# Mutating a minibinder against a TY-Chap domain protein

The target is the TY-Chap central domain-containing protein from Mycobacteriaceae.

Target sequence: MQQVAGVLGLGGNSDSPKTNDDLDAWLKATLEEAFGITDIQRDEDGDIPIRYGSAVVFIRRSDPESPFLEIFAPLLEGFTITPDVYEAVNALNRQVPMAKATVDADNKEIILSADVLIAHTLSPDNLMFAVELVADTADHFDTMLQKRFGGRTMLDDDDDSFDV

Starting binder: RSRIEEYEELFFDKVVETPGGIQLVLAANRYKNDPAAKQRFLDSLDDPESRRVFELLVDYKRERDRARRR

Predicted structure:
């Protein structure tokens, strides 16, 4: 039998962050290398915001005891809630792996999100696949939802966020 | 009416109706500016509709990039 710790890297130590500071440094280094950016800054909510075309993808961990890293991108806000919105969101969800779009009726907002397990098994490649999946999907669909249902995307909030 | 607007009216439904449509979106964004990689991906698609959707997605992404560069 092969040495499990050497094969899987899942022995719960070498590649896994041990503290929230270790996780923060790992996330920033991974994102900086993958996107070719430097000096990643957290916003006022403590999220890492990355603009990707029309979308902004946010990386968050709101509960330090949670085993999940939250990756999300707002798709649309300020639209009128109708049954057609829910049908479109359902159609999107049937196609998109790993992530889900939800309608927040109270805030008139649609958000695409994925939770990624961070307990000792998260590789840079797995993180970046999830980040890019959410970012690419949001970038593709956000302005299409806007065309269909009105409202605003993150492109309409084109403030001084990270560009490229 | 612009070419971008025509694509946006079509491509929500087209992507969600096409098997593997999200994979075509990801590939289009990744390869839109790499002609060799684009062609290799296109050649890997057996289904004629998937090939056509992918080509239209690449064209859409390029047109959108040009419009946003202003």
């Amino acid at each position: 039998m092969q040495q499990v710790a050497g094969v899987l890297g899942l022995g719960g130590n070498s590649d896994s962050p041990k503290t929230n500071d270790d996780l923060d440094a790992w996330l920033k280094a991974t994102l900086e290398e993958a996107f070719g950016i430097t000096d990643i800054q957290r916003d006022e909510d403590g999220d890492i915001p990355i603009r990707y075309g029309s979308a902004v993808v946010f990386i968050r961990r709101s509960d330090p005891e949670s085993p999940f890293l939250e990756i999300f991108a707002p798709l649309l806000e300020g639209f009128t809630i109708t049954p057609d919105v829910y049908e479109a969101v359902n159609a999107l969800n049937r196609q998109v792996p790993m992530a889900k779009a939800t309608v927040d009726a109270d805030n008139k907002e649609i958000i695409l999100s994925a939770d990624v397990l961070i307990a000792h098994t998260l590789s840079p490649d797995n993180l970046m696949f999830a980040v890019e999946l959410v970012a690419d999907t949001a970038d593709h669909f956000d302005t299409m939802l806007q065309k269909r249902f009105g409202g605003r995307t993150m492109l309409d909030d084109d403030d001084d966020s990270f560009d490229v | 009416r612009s070419r971008i607007e025509e694509y946006e009216e079509l491509f929500f439904d087209k992507v969600v109706e096409t098997p593997g449509g999200i994979q075509l979106v990801l590939a289009a964004n990744r390869y839109k500016n790499d002609p060799a990689a684009k062609q290799r991906f296109l050649d890997s698609l057996d289904d004629p509709e998937s090939r056509r959707v992918f080509e239209l997605l690449v064209d859409y992404k390029r047109e959108r990039d040009r419009a946003r560069r202003r």

All structures here, and all judgments of whether a mutation strengthens, weakens or preserves binding, are computed rather than measured.

1. Will F11L, in helix 1, let the starting binder engage the target more strongly? Yes, far more strongly, by prediction. Both phenylalanine and leucine rest against target M144. Elsewhere, binder E9 gains a salt bridge to target K147, and binder I22 reaches target P97. The local contact doesn't explain the gain, though a smaller, nonaromatic side chain may let the helix settle better. This design becomes the incumbent, the one that the next mutation is made in.

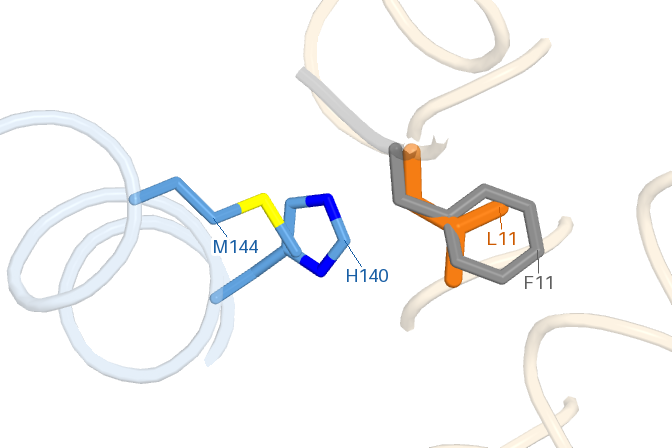
F11L beside target H140 and M144, with the old side chain gray, the new one orange and target residues blue. In every panel, a dashed line is a polar contact in that particular model; a bond that most other predictions lack is treated as absent in the text.

2. How does binding fare with E8Y, also in helix 1? It is predicted to be impaired. The glutamate hydrogen-bonds to target T143 and touches M144. Tyrosine lies against both and against target K147, but lacks the hydrogen bond. Binder E9 also loses its salt bridge to K147, and a new one between binder R30 and target E132 apparently doesn't compensate. The incumbent stays.

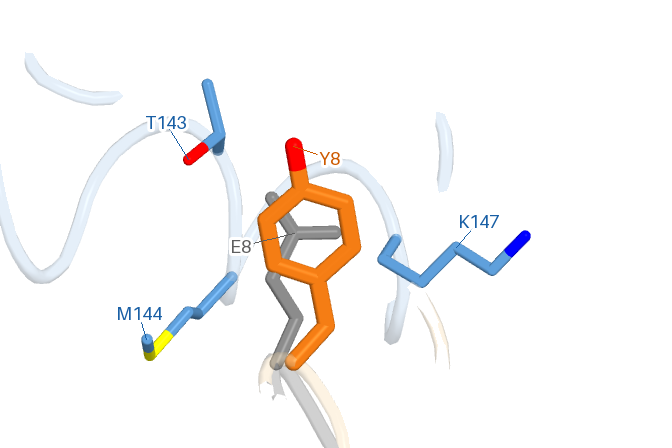
E8Y with target T143, M144 and K147.

3. If the incumbent acquires F12A, which way does binding move? Downward, the prediction says, so F12 is kept. From helix 1, its ring nestles among target A88, F141, M144, L145 and R148, whereas alanine only grazes M144. The salt bridges from binder E9 and D13 disappear too. Despite some new contacts elsewhere, vacating this largely hydrophobic patch probably accounts for the loss.

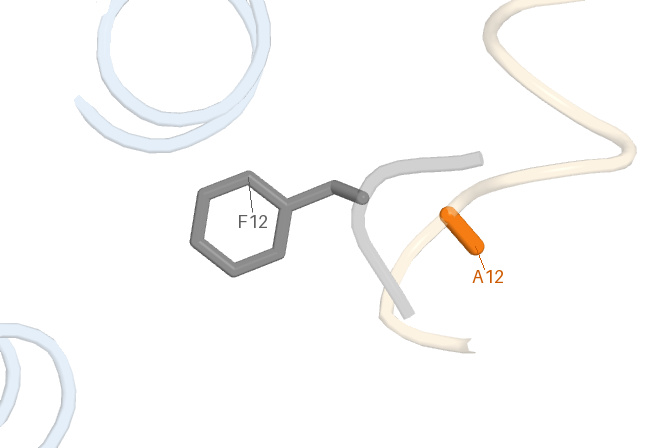
F12A, with the old binder laid onto the new pose.

4. What's the likely effect of E8K? A large predicted loss in binding, and the mutation is dropped. Glutamate contacts target T143 and M144, but the lysine design cannot be placed reliably on the target, so its contacts are unknown. One plausible cause is repulsion between the new positive charge and nearby target K147.

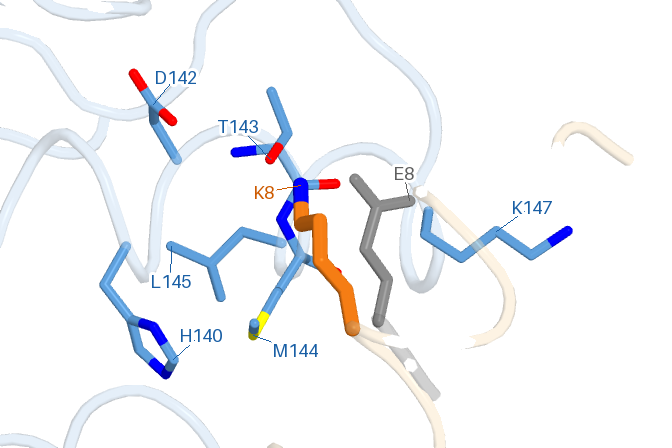
E8K laid onto the earlier design's pose, with target residues including T143, M144 and K147.

5. Does R1L hurt or help binding? Neither, as modelled. This position lies in the loop at the binder's N-terminus, where neither arginine nor leucine keeps a lasting contact with the target. That is presumably why trading a charge for a hydrophobic group matters so little. The incumbent is retained.

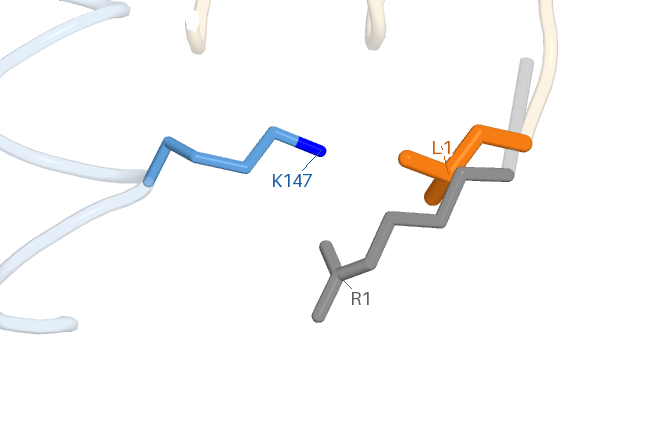
R1L with target K147.

6. Does D13Y disrupt the binder's association with the target? Yes, predicted association is severely disrupted, and D13 stays. This helix 1 aspartate forms a salt bridge with target R148, while tyrosine offers only a hydrogen bond. Binder F12 also loses touch with R148, and binder E9 with target K147. The charge pair may both attract the arginine and hold it against the F12 ring.

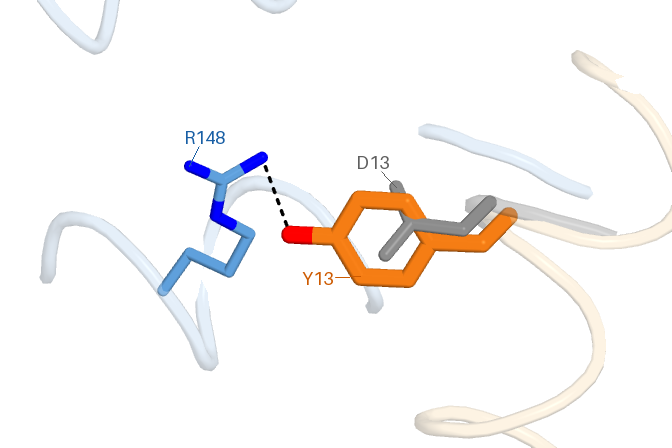
D13Y with target R148.

7. Will E8F let the binder engage the target more strongly? No, far less strongly, by prediction. No dependable bound arrangement emerges, so there are no new contacts to inspect. Phenylalanine cannot reproduce glutamate's hydrogen bond to target T143. With tyrosine and lysine also losing, the position seems to favor an acidic side chain, and E8 remains.

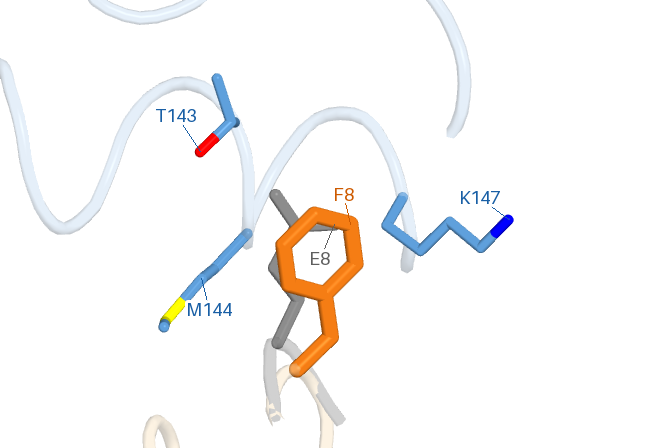
E8F with target T143, M144 and K147.

8. What is the binding outcome of G21Y, in helix 2? Greatly impaired binding is predicted. Glycine just brushes target Q95, and the tyrosine design has no trustworthy placement. A bulky ring probably finds no room where the binder's backbone passes close to the target. The incumbent keeps its glycine.

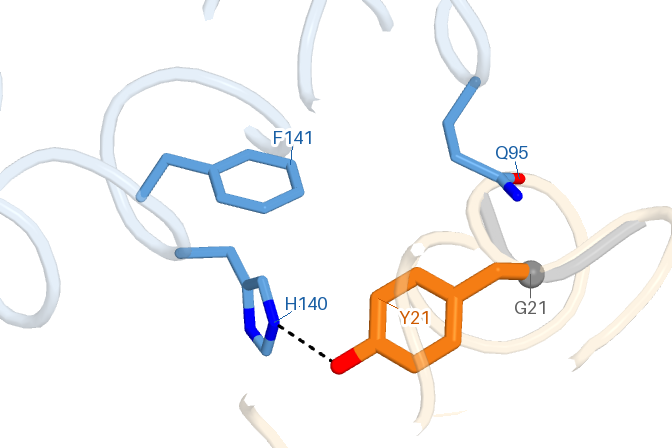
G21Y with target Q95, H140 and F141.

9. Suppose the incumbent takes on F12W: where does binding go? Sharply downward in the computation, so F12 stays. Tryptophan meets the same target residues as phenylalanine, namely A88, F141, M144, L145 and R148, so the contacts alone don't explain the drop. Since alanine also loses, the site may be sized for phenylalanine.

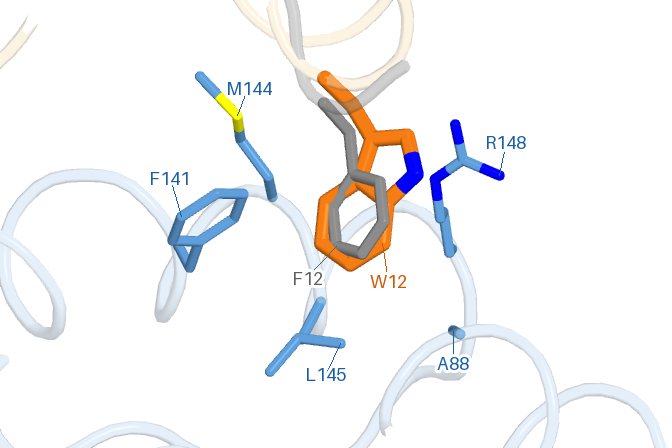
F12W with target A88, F141, M144, L145 and R148.

10. What should we expect from L26M, in helix 2? A predicted gain in binding. Leucine sits against target L133 and D136; methionine keeps both and extends to F129 and E132. Binder V25 now touches target D136 and binder R30 pairs with target E132, although binder E9 lets go of target K147. The longer, flexible side chain probably follows this target helix more closely. This design, carrying F11L + L26M, becomes the incumbent.

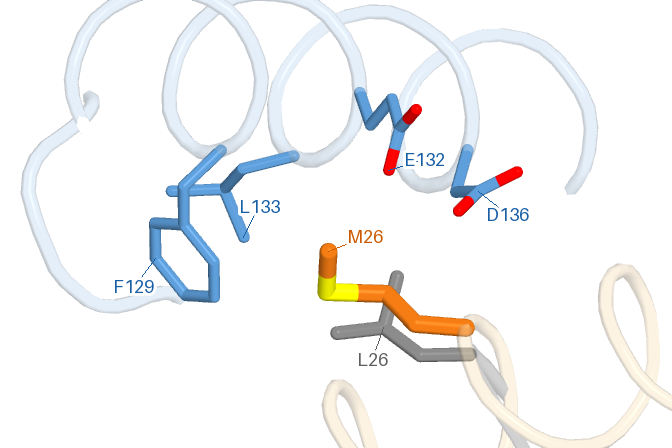
L26M with target F129, E132, L133 and D136.

11. Does E9D help or hurt? Neither: predicted binding is about the same, and the incumbent stands. In the incumbent, this helix 1 glutamate has no persistent target contact. The shorter aspartate skims target K147, while binder E5 loses its salt bridge to that lysine. No particular pairing with K147 seems essential.

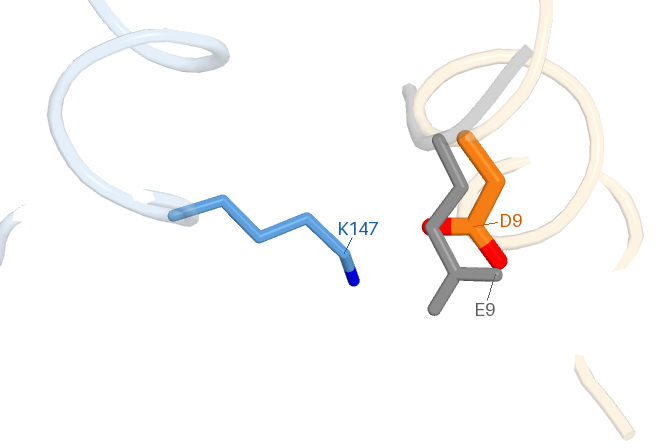
E9D with target K147.

12. Is association disrupted by V25R, in helix 2? Yes, heavily, according to the prediction. Valine leans on target D136 and H140. Arginine keeps those contacts and adds a salt bridge to D136 and a hydrogen bond to target T137. However, the binder shifts, and its E5, L11 and F12 lose their respective links to target K147, H140 and L145. Accommodating the long side chain may cost more than the new bonds repay, and V25 is kept.

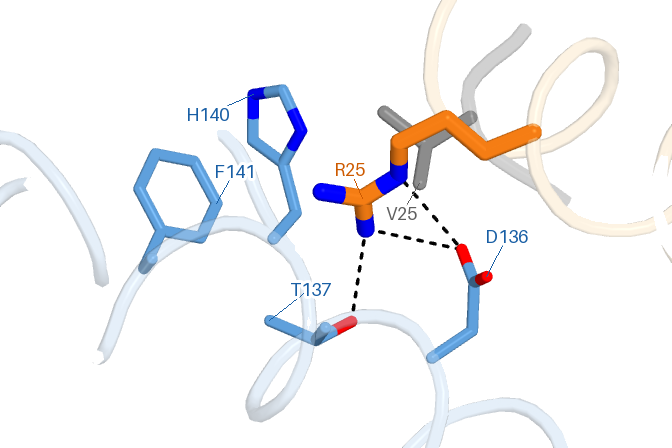
V25R with target D136, T137, H140 and F141.

13. Will V16A give the binder a firmer hold? No, a weaker one is predicted, so valine stays. From helix 1, valine touches target A91 and F141. Alanine retains A91 but no longer reaches F141. It gains a backbone hydrogen bond to target Q95, while binder T18 loses its own. Reduced hydrophobic contact is the likely cost.

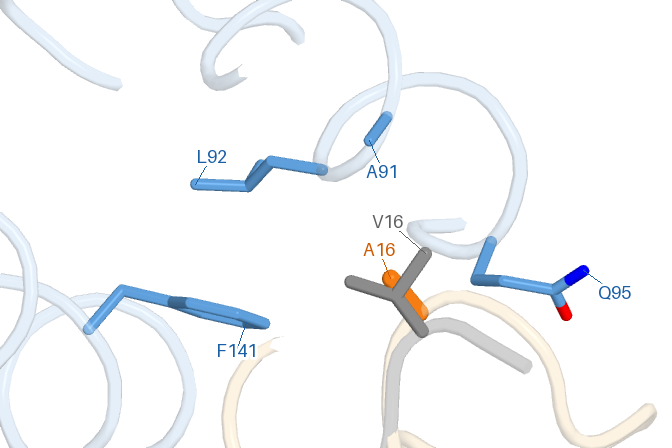
V16A with target A91, L92, Q95 and F141.

14. How does binding respond to L11Y? It is greatly impaired in the model. The incumbent's leucine makes a backbone hydrogen bond to target H140, whereas tyrosine holds no stable contact. Binder F12 and I22 also lose target L145 and P97, respectively, though helix 4 gains contacts. As phenylalanine also fares much worse than leucine, an aromatic ring here may disturb how the binder seats. L11 remains.

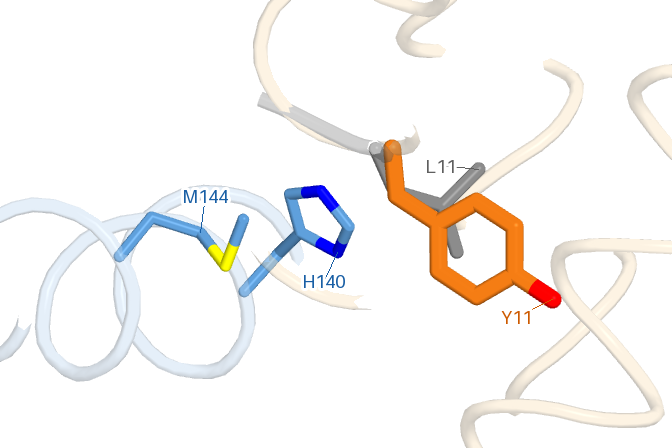
L11Y with target H140 and M144.

15. If P19E enters the incumbent, which way does binding move? Probably nowhere; the prediction stays about flat. In the loop between helices 1 and 2, proline and glutamate alike make only glancing contact with target Q95, so the side chain appears to contribute little. The mutation is not carried forward.

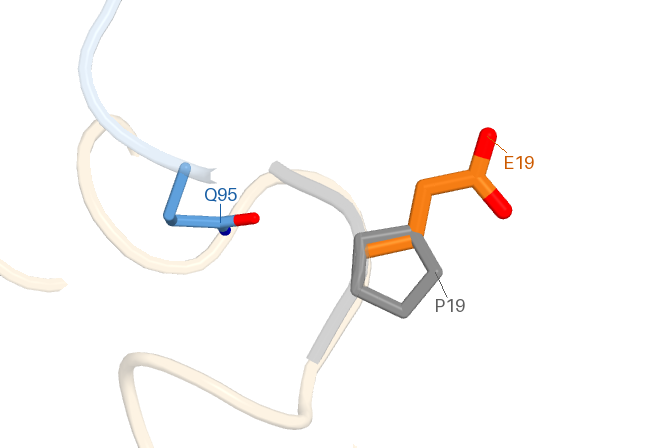
P19E with target Q95.

16. What's the likely effect of R70L, at the binder's C-terminus? No real change in predicted binding. Arginine lightly brushes target G53, and leucine finds no regular partner. The salt bridge from binder R30 to target E132 also goes, suggesting that it is dispensable. The incumbent is unchanged.

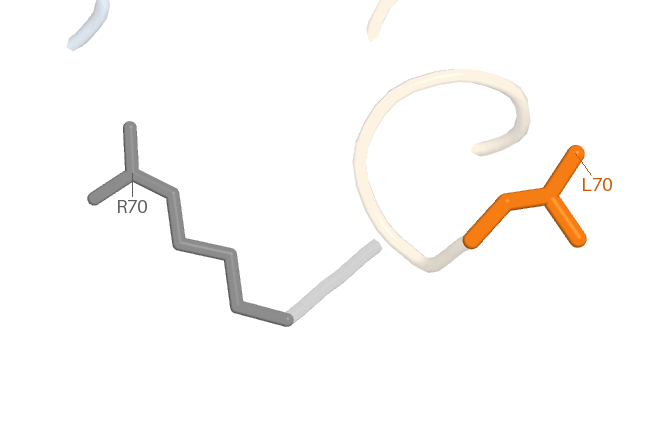
R70L, with the old binder laid onto the new pose.

17. Does R64G, in helix 4, hurt or help? It hurts predicted binding and is set aside. Arginine grips target D139 through a salt bridge and a hydrogen bond to its backbone, and glycine does neither. Losing those bonds is a likely cause, though glycine could also loosen the helix.

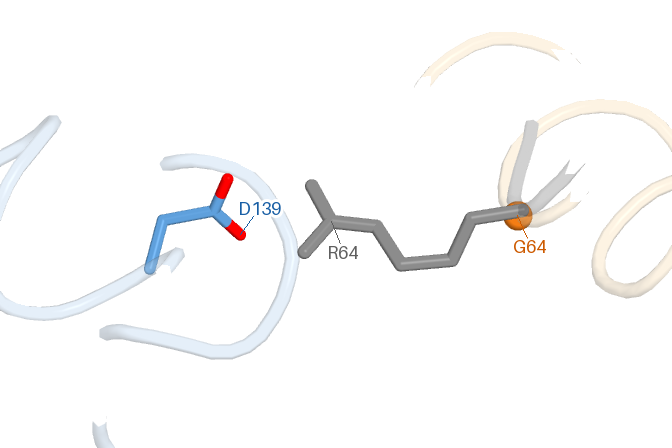
R64G with target D139.

18. Does R64A disrupt association? Yes, modelled association weakens, and R64 stays. Alanine likewise gives up the bonds to target D139, and a new salt bridge from binder R68 to that aspartate does not make up the difference. Because alanine suits helices well, the missing arginine contacts are the better explanation for both losses at this position.

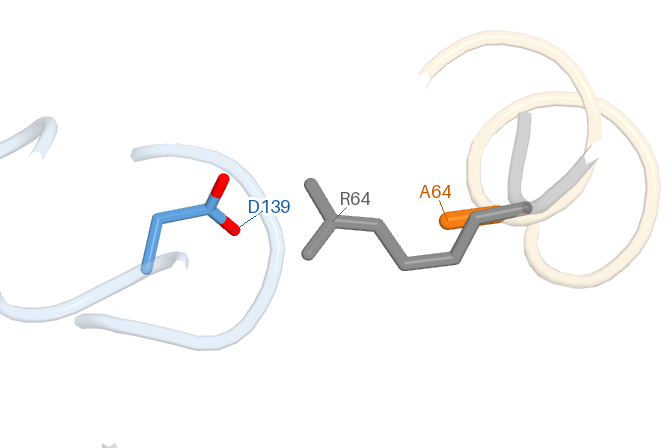
R64A with target D139.

The best design overall is F11L + L26M, which is predicted to bind far better than the starting binder and has a confidently modelled interface.

Final sequence: RSRIEEYEELLFDKVVETPGGIQLVMAANRYKNDPAAKQRFLDSLDDPESRRVFELLVDYKRERDRARRR

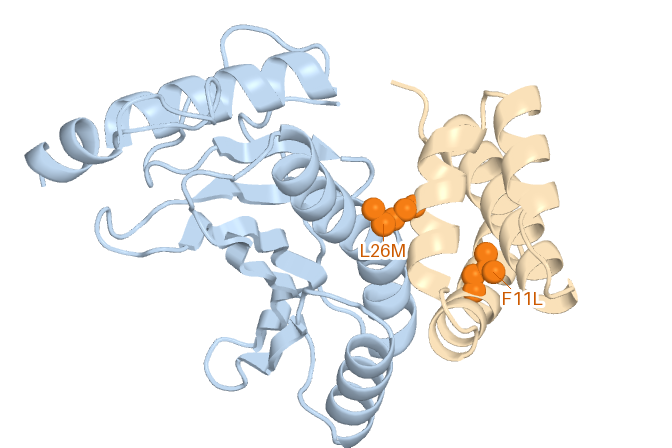
The final complex, with the target pale blue, the binder pale orange and the side chains changed by F11L + L26M as orange spheres.

For this target, the predictions favor a closely fitted hydrophobic face bordered by specific charges. On binder helix 1, that means phenylalanine at 12 for the patch around target F141, M144 and L145, valine at 16 to reach F141, and leucine at 11. On helix 2, they favor glycine at 21, a compact valine at 25 and methionine at 26, stretching toward target F129. Binder V15 and I22 also line the interface, though neither is varied. At the edges, they favor acidic binder residues at 8 and 13, near target T143 and R148 respectively, and arginine at 64 for target D139. Binder positions 1, 9, 19 and 70 tolerate the mutations tried.

The predictions argue against aromatic rings at binder positions 8, 11, 13 and 21, positive charges at 8 and 25, tryptophan at 12, and trimming the side chains at 12, 16 or 64.